Engineer: The target is an HTH luxR-type domain-containing protein from unclassified Pedobacter, possibly one domain of a longer chain. The binder is a 90-residue minibinder.
Target sequence: MIYKSKFPLLIFKFNVQEILVLNLISEGLTNQQIGDKIFKSRRTIDGVRVMLLSKSGTKNTAALIAFGFRSGILV
Starting binder sequence: DDELHEQGKRLVERAQRVLERMKNPSEREIEKELYRLLKKLKRLFQQLIRSYDDPEKARRLRKEIRKTMRELRKALRKAERMVEEDEANQ

The two are predicted to dock like this:
Amino acid sequence: MIYKSKFPLLIFKFNVQEILVLNLISEGLTNQQIGDKIFKSRRTIDGVRVMLLSKSGTKNTAALIAFGFRSGILV
Amino acid sequence: DDELHEQGKRLVERAQRVLERMKNPSEREIEKELYRLLKKLKRLFQQLIRSYDDPEKARRLRKEIRKTMRELRKALRKAERMVEEDEANQ
Repeated sequence: MIYKSKFPLLIFKFNVQEILVLNLISEGLTNQQIGDKIFKSRRTIDGVRVMLLSKSGTKNTAALIAFGFRSGILV
Repeated sequence: DDELHEQGKRLVERAQRVLERMKNPSEREIEKELYRLLKKLKRLFQQLIRSYDDPEKARRLRKEIRKTMRELRKALRKAERMVEEDEANQ
């Protein structure tokens, strides 16, 4: 008997930058604020956000944050 | 940290493969140990990524991650041997 739902290591399907940005999005920071904080351009953060939405299968920031908590990427 | 995260990913994938092959109730103890170590590894990586601006904490977390990965490799080898023996006895 295999409990695949007890093996929710989706954190490893996202790279370090994506997870860091997701954490900062969940804290309510704008893409500009995130860029300022981690020394990346807003355009870079925009691209990471697009990738996060694509990989998570979510359509907006609220759904993305909810996905982060459901998947165990966020705590 | 990209390299350490990639090493963790490979161990997780290896663990997923062996967990999918575990059918025998006698493997319950090692299955629980694998889940425990995987959950611990996830928590440590979550903490490491959030510690991007605290070098001392990040260093301690990297050390604990490496220790946990060594434990996970050992548990995986044991689990893989048990599954292979079970399959040979089918």
How does this starting design sit?

Analyst: Domains of this family typically bind DNA. Nothing here is measured: the structures are modelled, and the effect of each change is inferred from how favorably a structure prediction model rates the interface. In the starting pose, the binder lays its first two helices over a greasy surface of the target. From helix 1, His5, Lys9 and Val12 all reach the target's Phe12, and His5 also hydrogen-bonds to the backbone of the target's Ile11. From helix 2, Tyr35 and Leu38 pack on target Phe7, Lys42 on Leu9, Phe45 on Phe12, and Ile49 on Ile19 and Leu20. Gln46 hydrogen-bonds to the backbone of target Gly72, Arg50 packs on Val75, and Tyr52, in the loop after helix 2, covers Leu20 and Lys37.

Engineer: That is the working design, then. The first mutant combines p.Lys9Met on helix 1 with p.Lys42Met, p.Ile49Phe and p.Arg50Phe on helix 2. I need a binder at least as good as the working design. Does this one clear that bar?

Analyst: No, it is predicted to fall far short. Lys9 sat on target Phe12, Lys42 on Leu9, Ile49 on Ile19 and Leu20, and Arg50 on Val75. The mutant gives no trustworthy pose, so there are no new contacts to read, and the loss can't be pinned on any one of the four. The working design stays as it is.

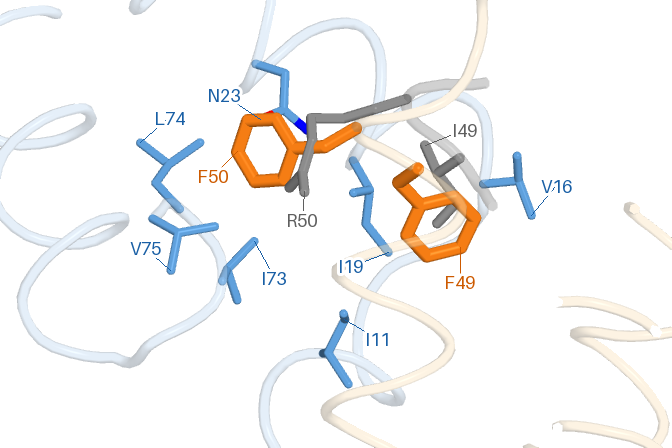
Close-up of p.Ile49Phe and p.Arg50Phe, old side chains gray and new ones orange, with the target's Ile11, Val16, Ile19, Asn23, Ile73, Leu74 and Val75 in blue. Dashes in these pictures mark polar contacts in a single prediction; the text follows the consensus of the predictions, so the two can differ.

Engineer: Next is p.Gly8Phe on helix 1 with p.Lys42Ile on helix 2. Does it retain, exceed or fall short of the working design's binding?

Analyst: It falls short, by prediction. Gly8 only grazes target Phe12, whereas Phe8 packs against it. Ile42 trades target Leu9 for Phe7, and the binder's Phe45 loses its own hold on Phe12. One inference is that the bulk at position 8 crowds a neighbor off the same ring, though position 42 changes too. We keep the working design.

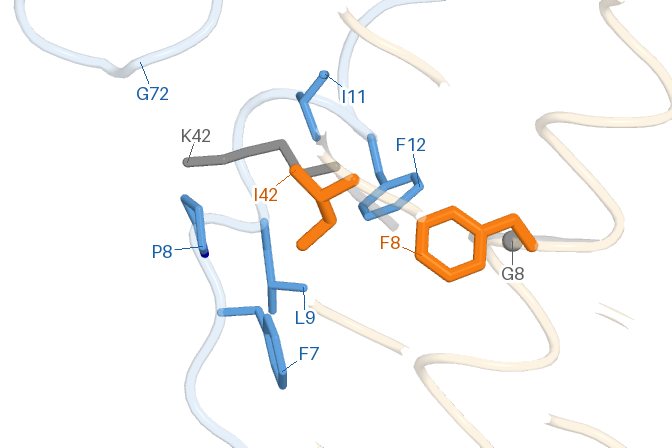
Close-up of p.Lys42Ile and p.Gly8Phe beside the target's Phe7, Pro8, Leu9, Ile11, Phe12 and Gly72.

Engineer: Now a single change, p.Phe45Leu, in the middle of helix 2. Does it make the association less stable?

Analyst: No, the complex is predicted to become more stable. Leu45 still packs on target Phe12, as Phe45 did. Around it, His5 now also touches target Ile11, and Ile49 reaches Val16. The smaller side chain may let its neighbors settle closer. This change stands alone, so the gain belongs to it in this setting, and it joins the working design.

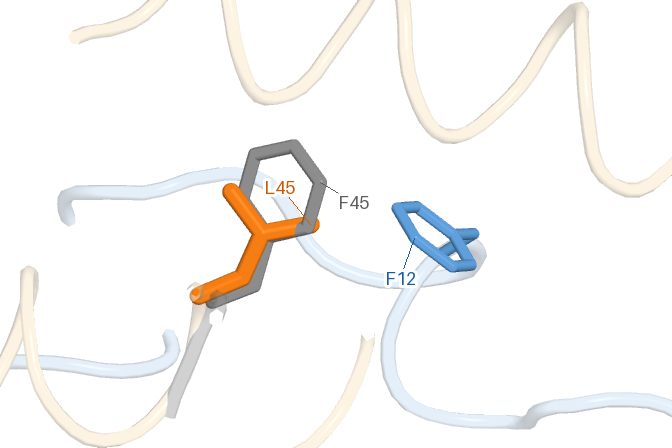
Close-up of p.Phe45Leu against the target's Phe12.

Engineer: The next mutant carries four changes: p.Val12Ala on helix 1, and p.Lys39Phe, p.Lys42Arg and p.Gln46Arg on helix 2. Does it raise, lower or preserve binding?

Analyst: It raises it, according to the model. Ala12 keeps Val12's contacts with target Leu9 and Phe12. Lys39 had no steady contact, while Phe39 packs on Pro8. Arg42 gives up Leu9 and a hydrogen bond to the Gly72 backbone for packing on Pro8 and Ile11. Arg46 keeps its bond to the Gly72 backbone and lies along Ile73 and Val75. Tyr52 loses target Leu24. A new aromatic contact at Pro8 plausibly helps, but the four arrive together and share the credit. All four are carried forward.

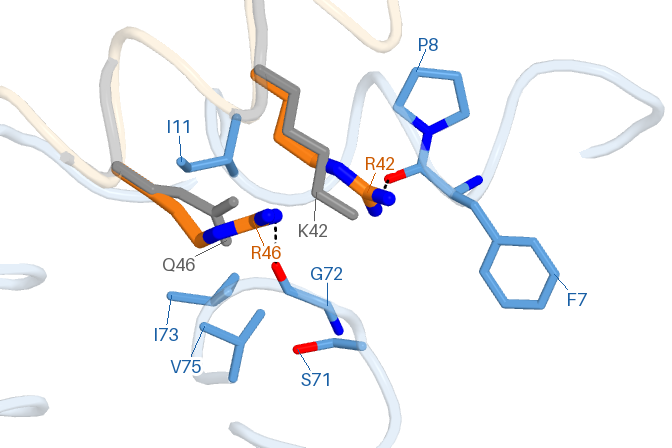
Close-up of p.Gln46Arg and p.Lys42Arg with the target's Phe7, Pro8, Ile11, Ser71, Gly72, Ile73 and Val75.

Engineer: On that background, p.Arg42Phe and p.Leu45Phe, both on helix 2. Better or worse than the working design?

Analyst: Much worse, by prediction. Yet the contacts look richer: Phe42 touches target Phe7, Pro8, Ile11, Gly72 and Ile73, where Arg42 had only Pro8 and Ile11. Phe45 holds Phe12 just as Leu45 did, and the binder's Tyr35 and Phe39 both pick up Tyr3. The contacts don't explain the drop, and neither change can be blamed alone. Arg42 and Leu45 stay.

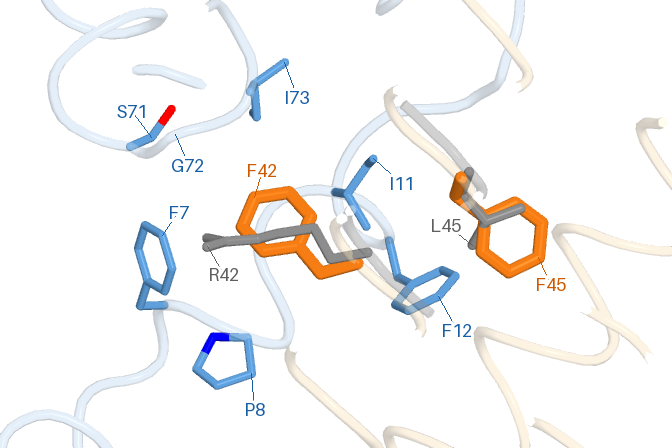
Close-up of p.Arg42Phe and p.Leu45Phe with the target's Phe7, Pro8, Ile11, Phe12, Ser71, Gly72 and Ile73.

Engineer: Say we engineer p.Gly8Leu into helix 1 and p.Glu31Asp into helix 2. Gain, loss or no real change?

Analyst: A predicted loss. Leu8 packs on target Phe12, but His5 and Lys9 both lose that ring, and Ile49 lets go of Val16. Position 31 has no steady target contact before or after, so suspicion falls on Leu8, which seems to take the ring at its neighbors' expense. The pairing leaves some doubt. Gly8 remains in the working design.

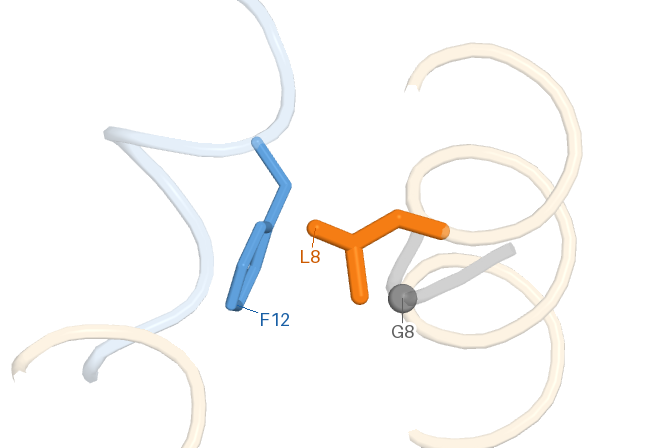
Close-up of p.Gly8Leu beside the target's Phe12.

Engineer: Then p.Gly8Phe again, this time with p.Gln16Trp further along helix 1. Does that clear the bar?

Analyst: No, the prediction puts it far below. Phe8 packs on target Phe12. Gln16 rested on Leu9, whereas Trp16 spreads over Lys4, Ser5, Lys6 and Pro8 and hydrogen-bonds to the backbone of Lys4 and Ser5. Meanwhile the binder's Phe39 and Arg42 lose Pro8, and Leu45 loses Phe12. The new contacts seem to come at the cost of established ones. Nothing is carried forward.

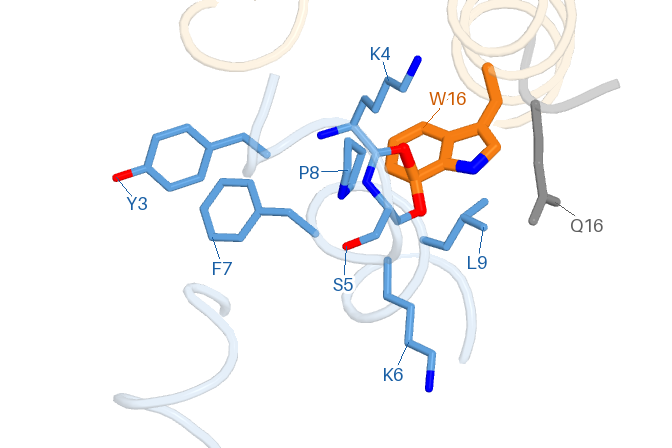
Close-up of p.Gln16Trp among the target's Tyr3, Lys4, Ser5, Lys6, Phe7, Pro8 and Leu9.

Engineer: Four changes next: p.Gly8Arg and p.Gln16His on helix 1, p.Leu41Tyr and p.Arg42Gln on helix 2. Does the mutant retain, exceed or fall short of the working design?

Analyst: It is expected to fall far short. Arg8 packs on target Phe12, His16 stays on Leu9, and Tyr41 gains Ile11 and a firmer hold on Phe12. Gln42, however, loses Pro8 and keeps only Ile11. The whole pose shifts, and His5 gives up Phe12, Val16 and its hydrogen bond to the Phe14 backbone. That displacement probably matters more than any single new contact, but no one change can be held responsible. The working design is unchanged.

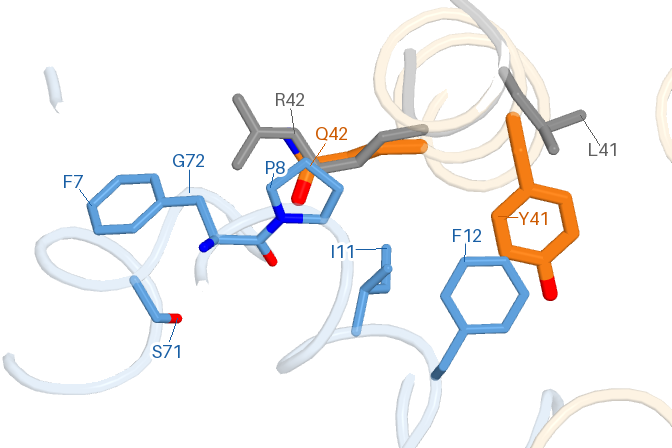
Close-up of p.Arg42Gln and p.Leu41Tyr with the target's Phe7, Pro8, Ile11, Phe12, Ser71 and Gly72.

Engineer: Now p.Ala12Ser and p.Gln16Asn on helix 1, p.Arg46Tyr on helix 2 and p.Tyr52Trp in the loop. Is the association less stable?

Analyst: Yes, less stable by prediction. Ser12 swaps target Leu9 for Phe7 while keeping Phe12. Asn16 leaves Leu9 for Lys6 and Phe7, with a hydrogen bond to the Phe7 backbone. Tyr46 bonds to Asn23 and packs on Ile19, Leu74 and Val75, but gives up Arg46's bond to the Gly72 backbone. Trp52 adds Ile38 to Leu20 and Lys37. Phe39 and Arg42 again lose Pro8, a likely part of the cost, though four changes blur the cause. None is kept.

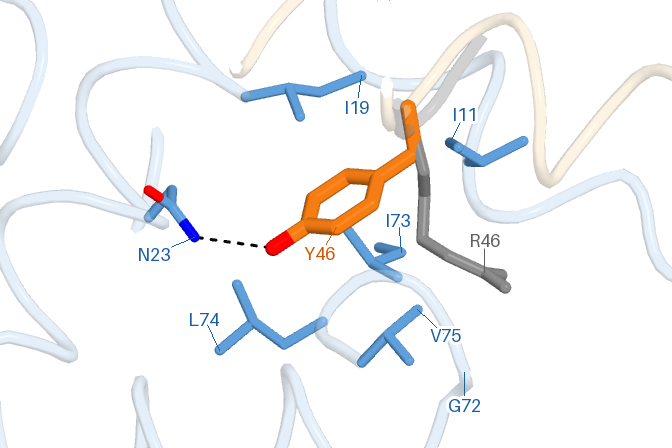
Close-up of p.Arg46Tyr with the target's Ile11, Ile19, Asn23, Gly72, Ile73, Leu74 and Val75.

Engineer: Consider p.Gln16Phe with p.Glu20Trp, both on helix 1. Does the pair raise, lower or preserve binding?

Analyst: It lowers it sharply in the model. Gln16 packs on target Leu9, and Glu20 has no steady contact in this version of the working design. With both turned into large aromatics, the predicted pose can't be trusted, so the contacts offer no explanation. Gln16 and Glu20 stay.

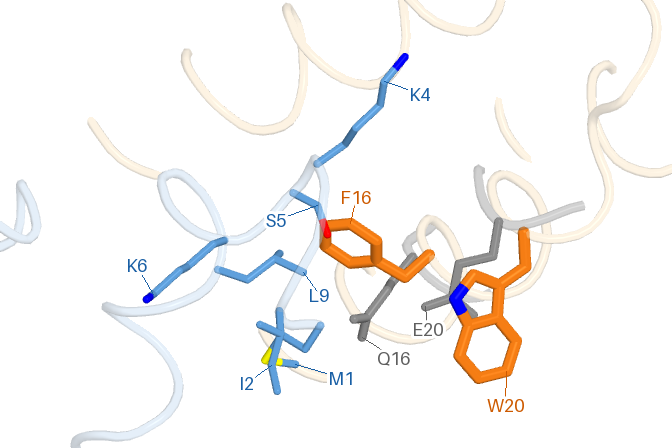
Close-up of p.Gln16Phe and p.Glu20Trp, laid onto the earlier design's pose, with the target's Met1, Ile2, Lys4, Ser5, Lys6 and Leu9.

Engineer: Near the start of helix 1, p.His5Val with p.Gly8Ile. Better or worse than the working design?

Analyst: Worse, the predictions say. His5 packs on target Ile11, Phe12, Asn15 and Val16 and hydrogen-bonds to the Phe14 backbone. Val5 keeps only Val16. Ile8 packs on Phe12, and Leu45 gains Ile11, which doesn't make up the difference. Valine is probably too small to cover what histidine covers, though Ile8 may contribute to the loss. His5 and Gly8 are retained.

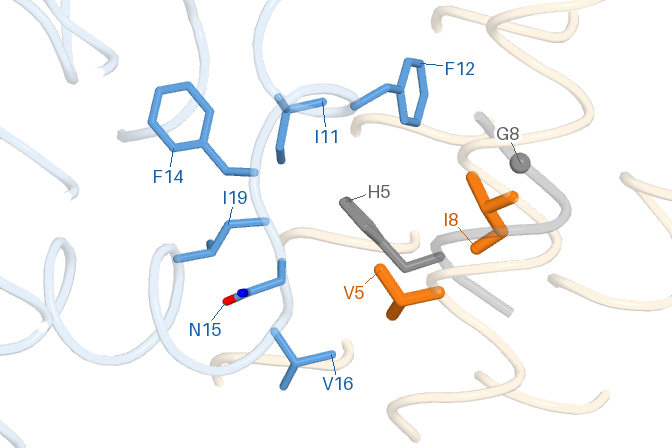
Close-up of p.His5Val and p.Gly8Ile with the target's Ile11, Phe12, Phe14, Asn15, Val16 and Ile19.

Engineer: Suppose helix 1 takes p.Asp2Val and p.Lys9Leu. Gain, loss or no real change?

Analyst: A large predicted loss. Asp2 merely brushes target Val16, and Val2 has no steady contact. Leu9 still packs on Phe12, as Lys9 did, and Ile49 loses Val16. Those are small differences for so large a drop, so the contacts leave it mostly unexplained. The working design carries on without either change.

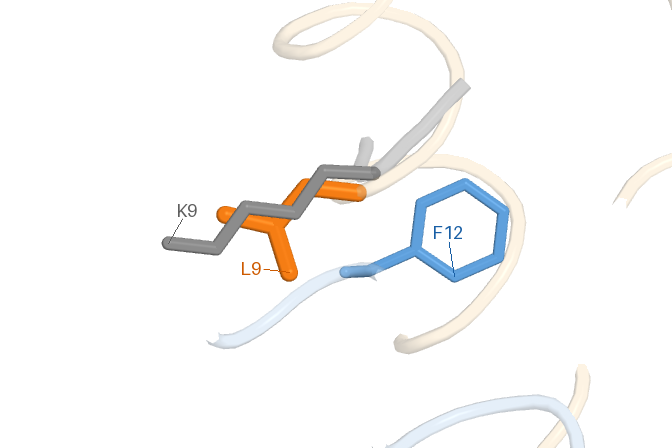
Close-up of p.Lys9Leu against the target's Phe12.

Engineer: Helix 1 again: p.Gly8Pro and p.Lys9Arg. Is this at least as good as the working design?

Analyst: No, it is predicted to be far worse. Pro8 packs on target Phe12, but Arg9 only skims the ring that Lys9 packed on. The pose shifts, His5 loses Phe12 and Val16, and Arg46 loses Ile73. Proline tends to disrupt a helix, which could account for the shift, but Arg9 comes with it. Both changes are dropped.

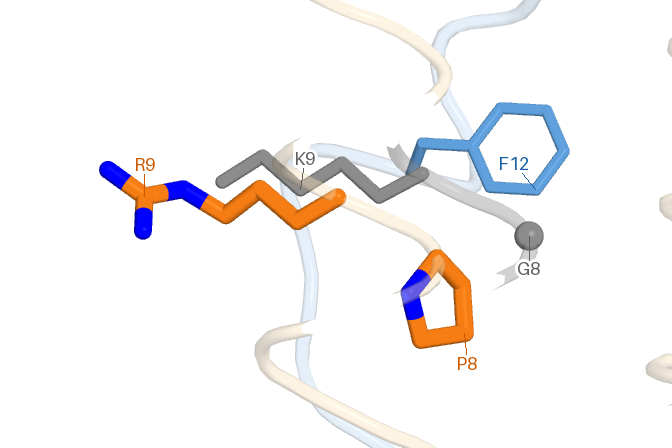
Close-up of p.Lys9Arg and p.Gly8Pro with the target's Phe12.

Engineer: Now p.His5Phe on helix 1, with p.Leu45Phe on helix 2. Does this mutant retain, exceed or fall short of the working design's binding?

Analyst: It exceeds it, by prediction. Phe5 gives up His5's packing on target Asn15 and its bond to the Phe14 backbone, keeps Ile11, Phe12 and Val16, and adds Ile19. Phe45 packs on Phe12, as Leu45 did. A large aromatic plausibly suits the greasy patch under position 5. Phe45 reverses the earlier gain from leucine, so the best residue there seems to depend on its surroundings. Both changes enter the working design.

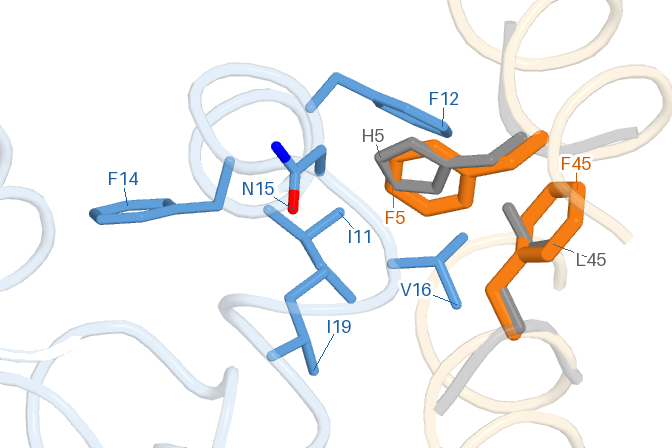
Close-up of p.His5Phe and p.Leu45Phe with the target's Ile11, Phe12, Phe14, Asn15, Val16 and Ile19.

Engineer: On helix 2, p.Leu38Gln with another try at p.Arg42Phe. Does the pair make the association less stable?

Analyst: No, more stable, according to the model. Gln38 stays on target Pro8, where Leu38 was. Arg42 packed on Phe7, Ile11 and Gly72 and hydrogen-bonded to the Ser71 backbone. Phe42 instead packs on Pro8, Ile11, Gly72 and Ile73. Gln16 gains a bond to the Ser5 backbone, and Arg46 loses Leu74. Trading a polar link for hydrophobic cover may pay here, but Phe42 did poorly on the earlier background, so it seems to need the right company. Both are carried forward.

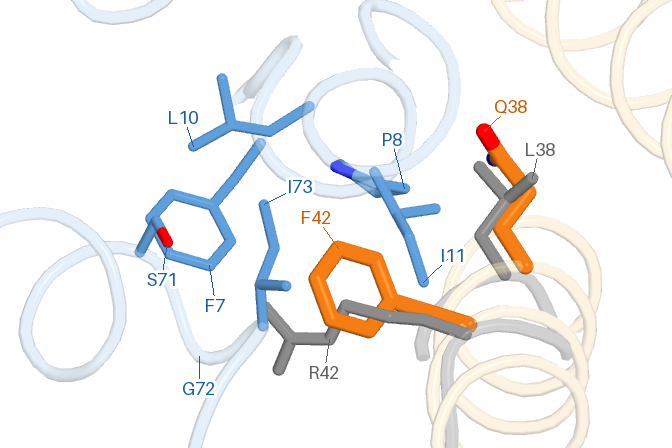
Close-up of p.Arg42Phe and p.Leu38Gln with the target's Phe7, Pro8, Leu10, Ile11, Ser71, Gly72 and Ile73.

Engineer: Next, p.Glu20Tyr on helix 1, p.Phe39Ala and p.Arg50Phe on helix 2, and p.Tyr52Trp in the loop. Does this raise, lower or preserve binding?

Analyst: It lowers it by a wide margin, in prediction. Glu20 now forms a salt bridge with target Lys6, and Tyr20 has no steady contact. Phe39 packs on Phe7 and Pro8, and Ala39 reaches neither. Phe50 does gain Ile19 and firmer packing on Asn23, while Trp52 keeps Leu20 and Lys37 but loses Leu24. Losing a charge pair and an aromatic contact together is a reasonable explanation, though their shares can't be separated. The working design holds.

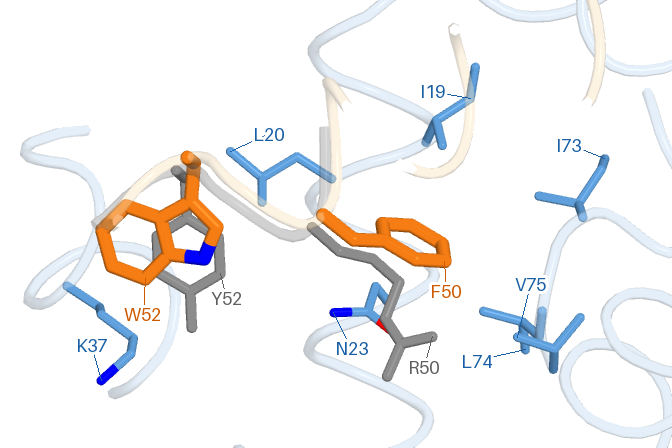
Close-up of p.Tyr52Trp and p.Arg50Phe with the target's Ile19, Leu20, Asn23, Lys37, Ile73, Leu74 and Val75.

Engineer: Then p.Ala12Phe on helix 1 with p.Gln38Trp, p.Phe42Val and p.Ile49Leu on helix 2. Better or worse?

Analyst: Much worse, by prediction. Ala12 packs on target Phe12, Gln38 on Pro8, Phe42 on Pro8, Ile11, Gly72 and Ile73, and Ile49 on Val16, Ile19 and Leu20. The mutant yields no reliable pose, so nothing shows what replaces these contacts or which change does the harm. All four original residues stay.

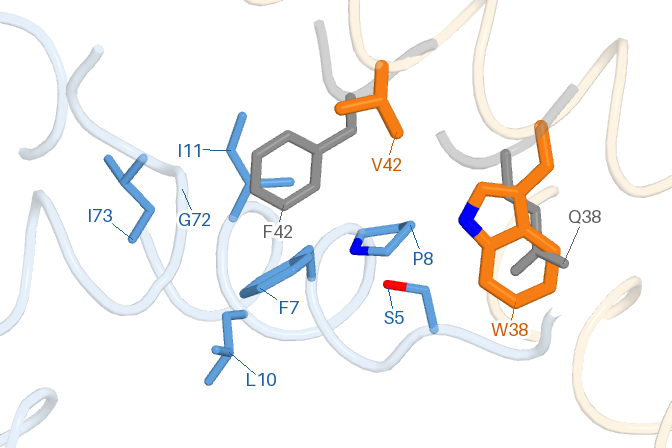
Close-up of p.Phe42Val and p.Gln38Trp with the target's Ser5, Phe7, Pro8, Leu10, Ile11, Gly72 and Ile73.

Engineer: And p.Arg28Gln alone, early in helix 2. Gain, loss or no real change?

Analyst: No real change is predicted. Arg28 packs on target Ile2, while Gln28 just grazes Met1 and Ile2. The contact probably contributes little. With no advantage to the swap, Arg28 stays.

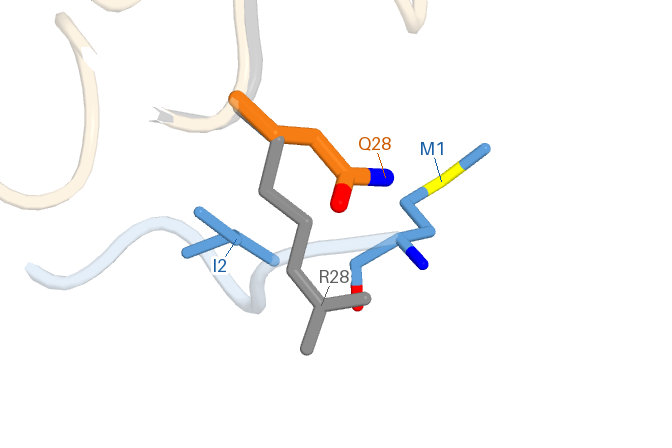
Close-up of p.Arg28Gln with the target's Met1 and Ile2.

Engineer: So where does the working design end up?

Analyst: It is the design from the p.Leu38Gln and p.Arg42Phe mutant, the best overall. Relative to the start it carries p.His5Phe, p.Val12Ala, p.Leu38Gln, p.Lys39Phe, p.Lys42Phe and p.Gln46Arg, with Phe45 back in place. It is predicted to bind far better than the starting design, in a confident pose.
Final binder sequence: DDELFEQGKRLAERAQRVLERMKNPSEREIEKELYRLQFKLFRLFRQLIRSYDDPEKARRLRKEIRKTMRELRKALRKAERMVEEDEANQ

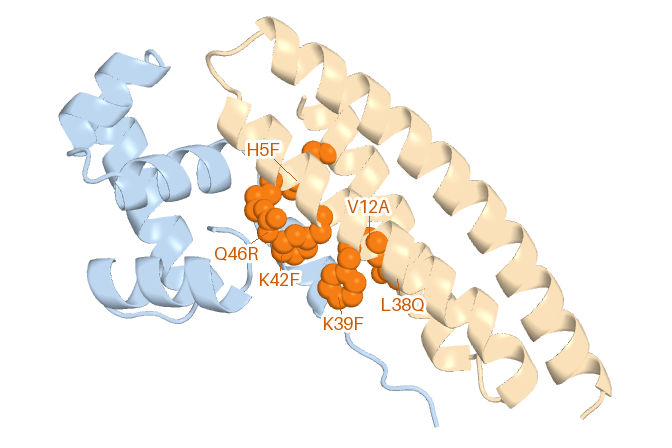
The whole final complex, target pale blue and binder pale orange, with the side chains that differ from the start shown as orange spheres.

Engineer: What does this target want from a binder?

Analyst: The predictions favor a hydrophobic face with polar contacts around it. At position 5, a large aromatic suits target Ile11, Phe12, Val16 and Ile19, while valine looks too small. Phe39 belongs over Phe7 and Pro8. Phe42 covers Pro8, Ile11, Gly72 and Ile73, but only one of its two backgrounds favors it. Position 45 needs a hydrophobic side chain on Phe12, with leucine or phenylalanine preferred according to context. Ile49 serves Val16, Ile19 and Leu20, and both mutants that replace it do badly.

Among the polar positions, Arg46 bonds to the Gly72 backbone and lies along Ile73 and Val75, Gln16 bonds to the Ser5 backbone, and Glu20 pairs with Lys6. Lys9 packs on Phe12, and every mutant that replaces it loses ground. Small residues fit where helix 1 runs close: Ala12 is favored, and Gly8 is best left alone, since phenylalanine, leucine, arginine, isoleucine and proline there all accompany losses. Avoid large aromatics at 16 and 20, and be wary of Phe50 and Trp52, which appear only in losing mutants. Most of these warnings come from combined changes, so they are leads to test one at a time. Position 28 looks tolerant. The broader lesson is that added contacts don't guarantee a better predicted binder, especially when they displace those already in place.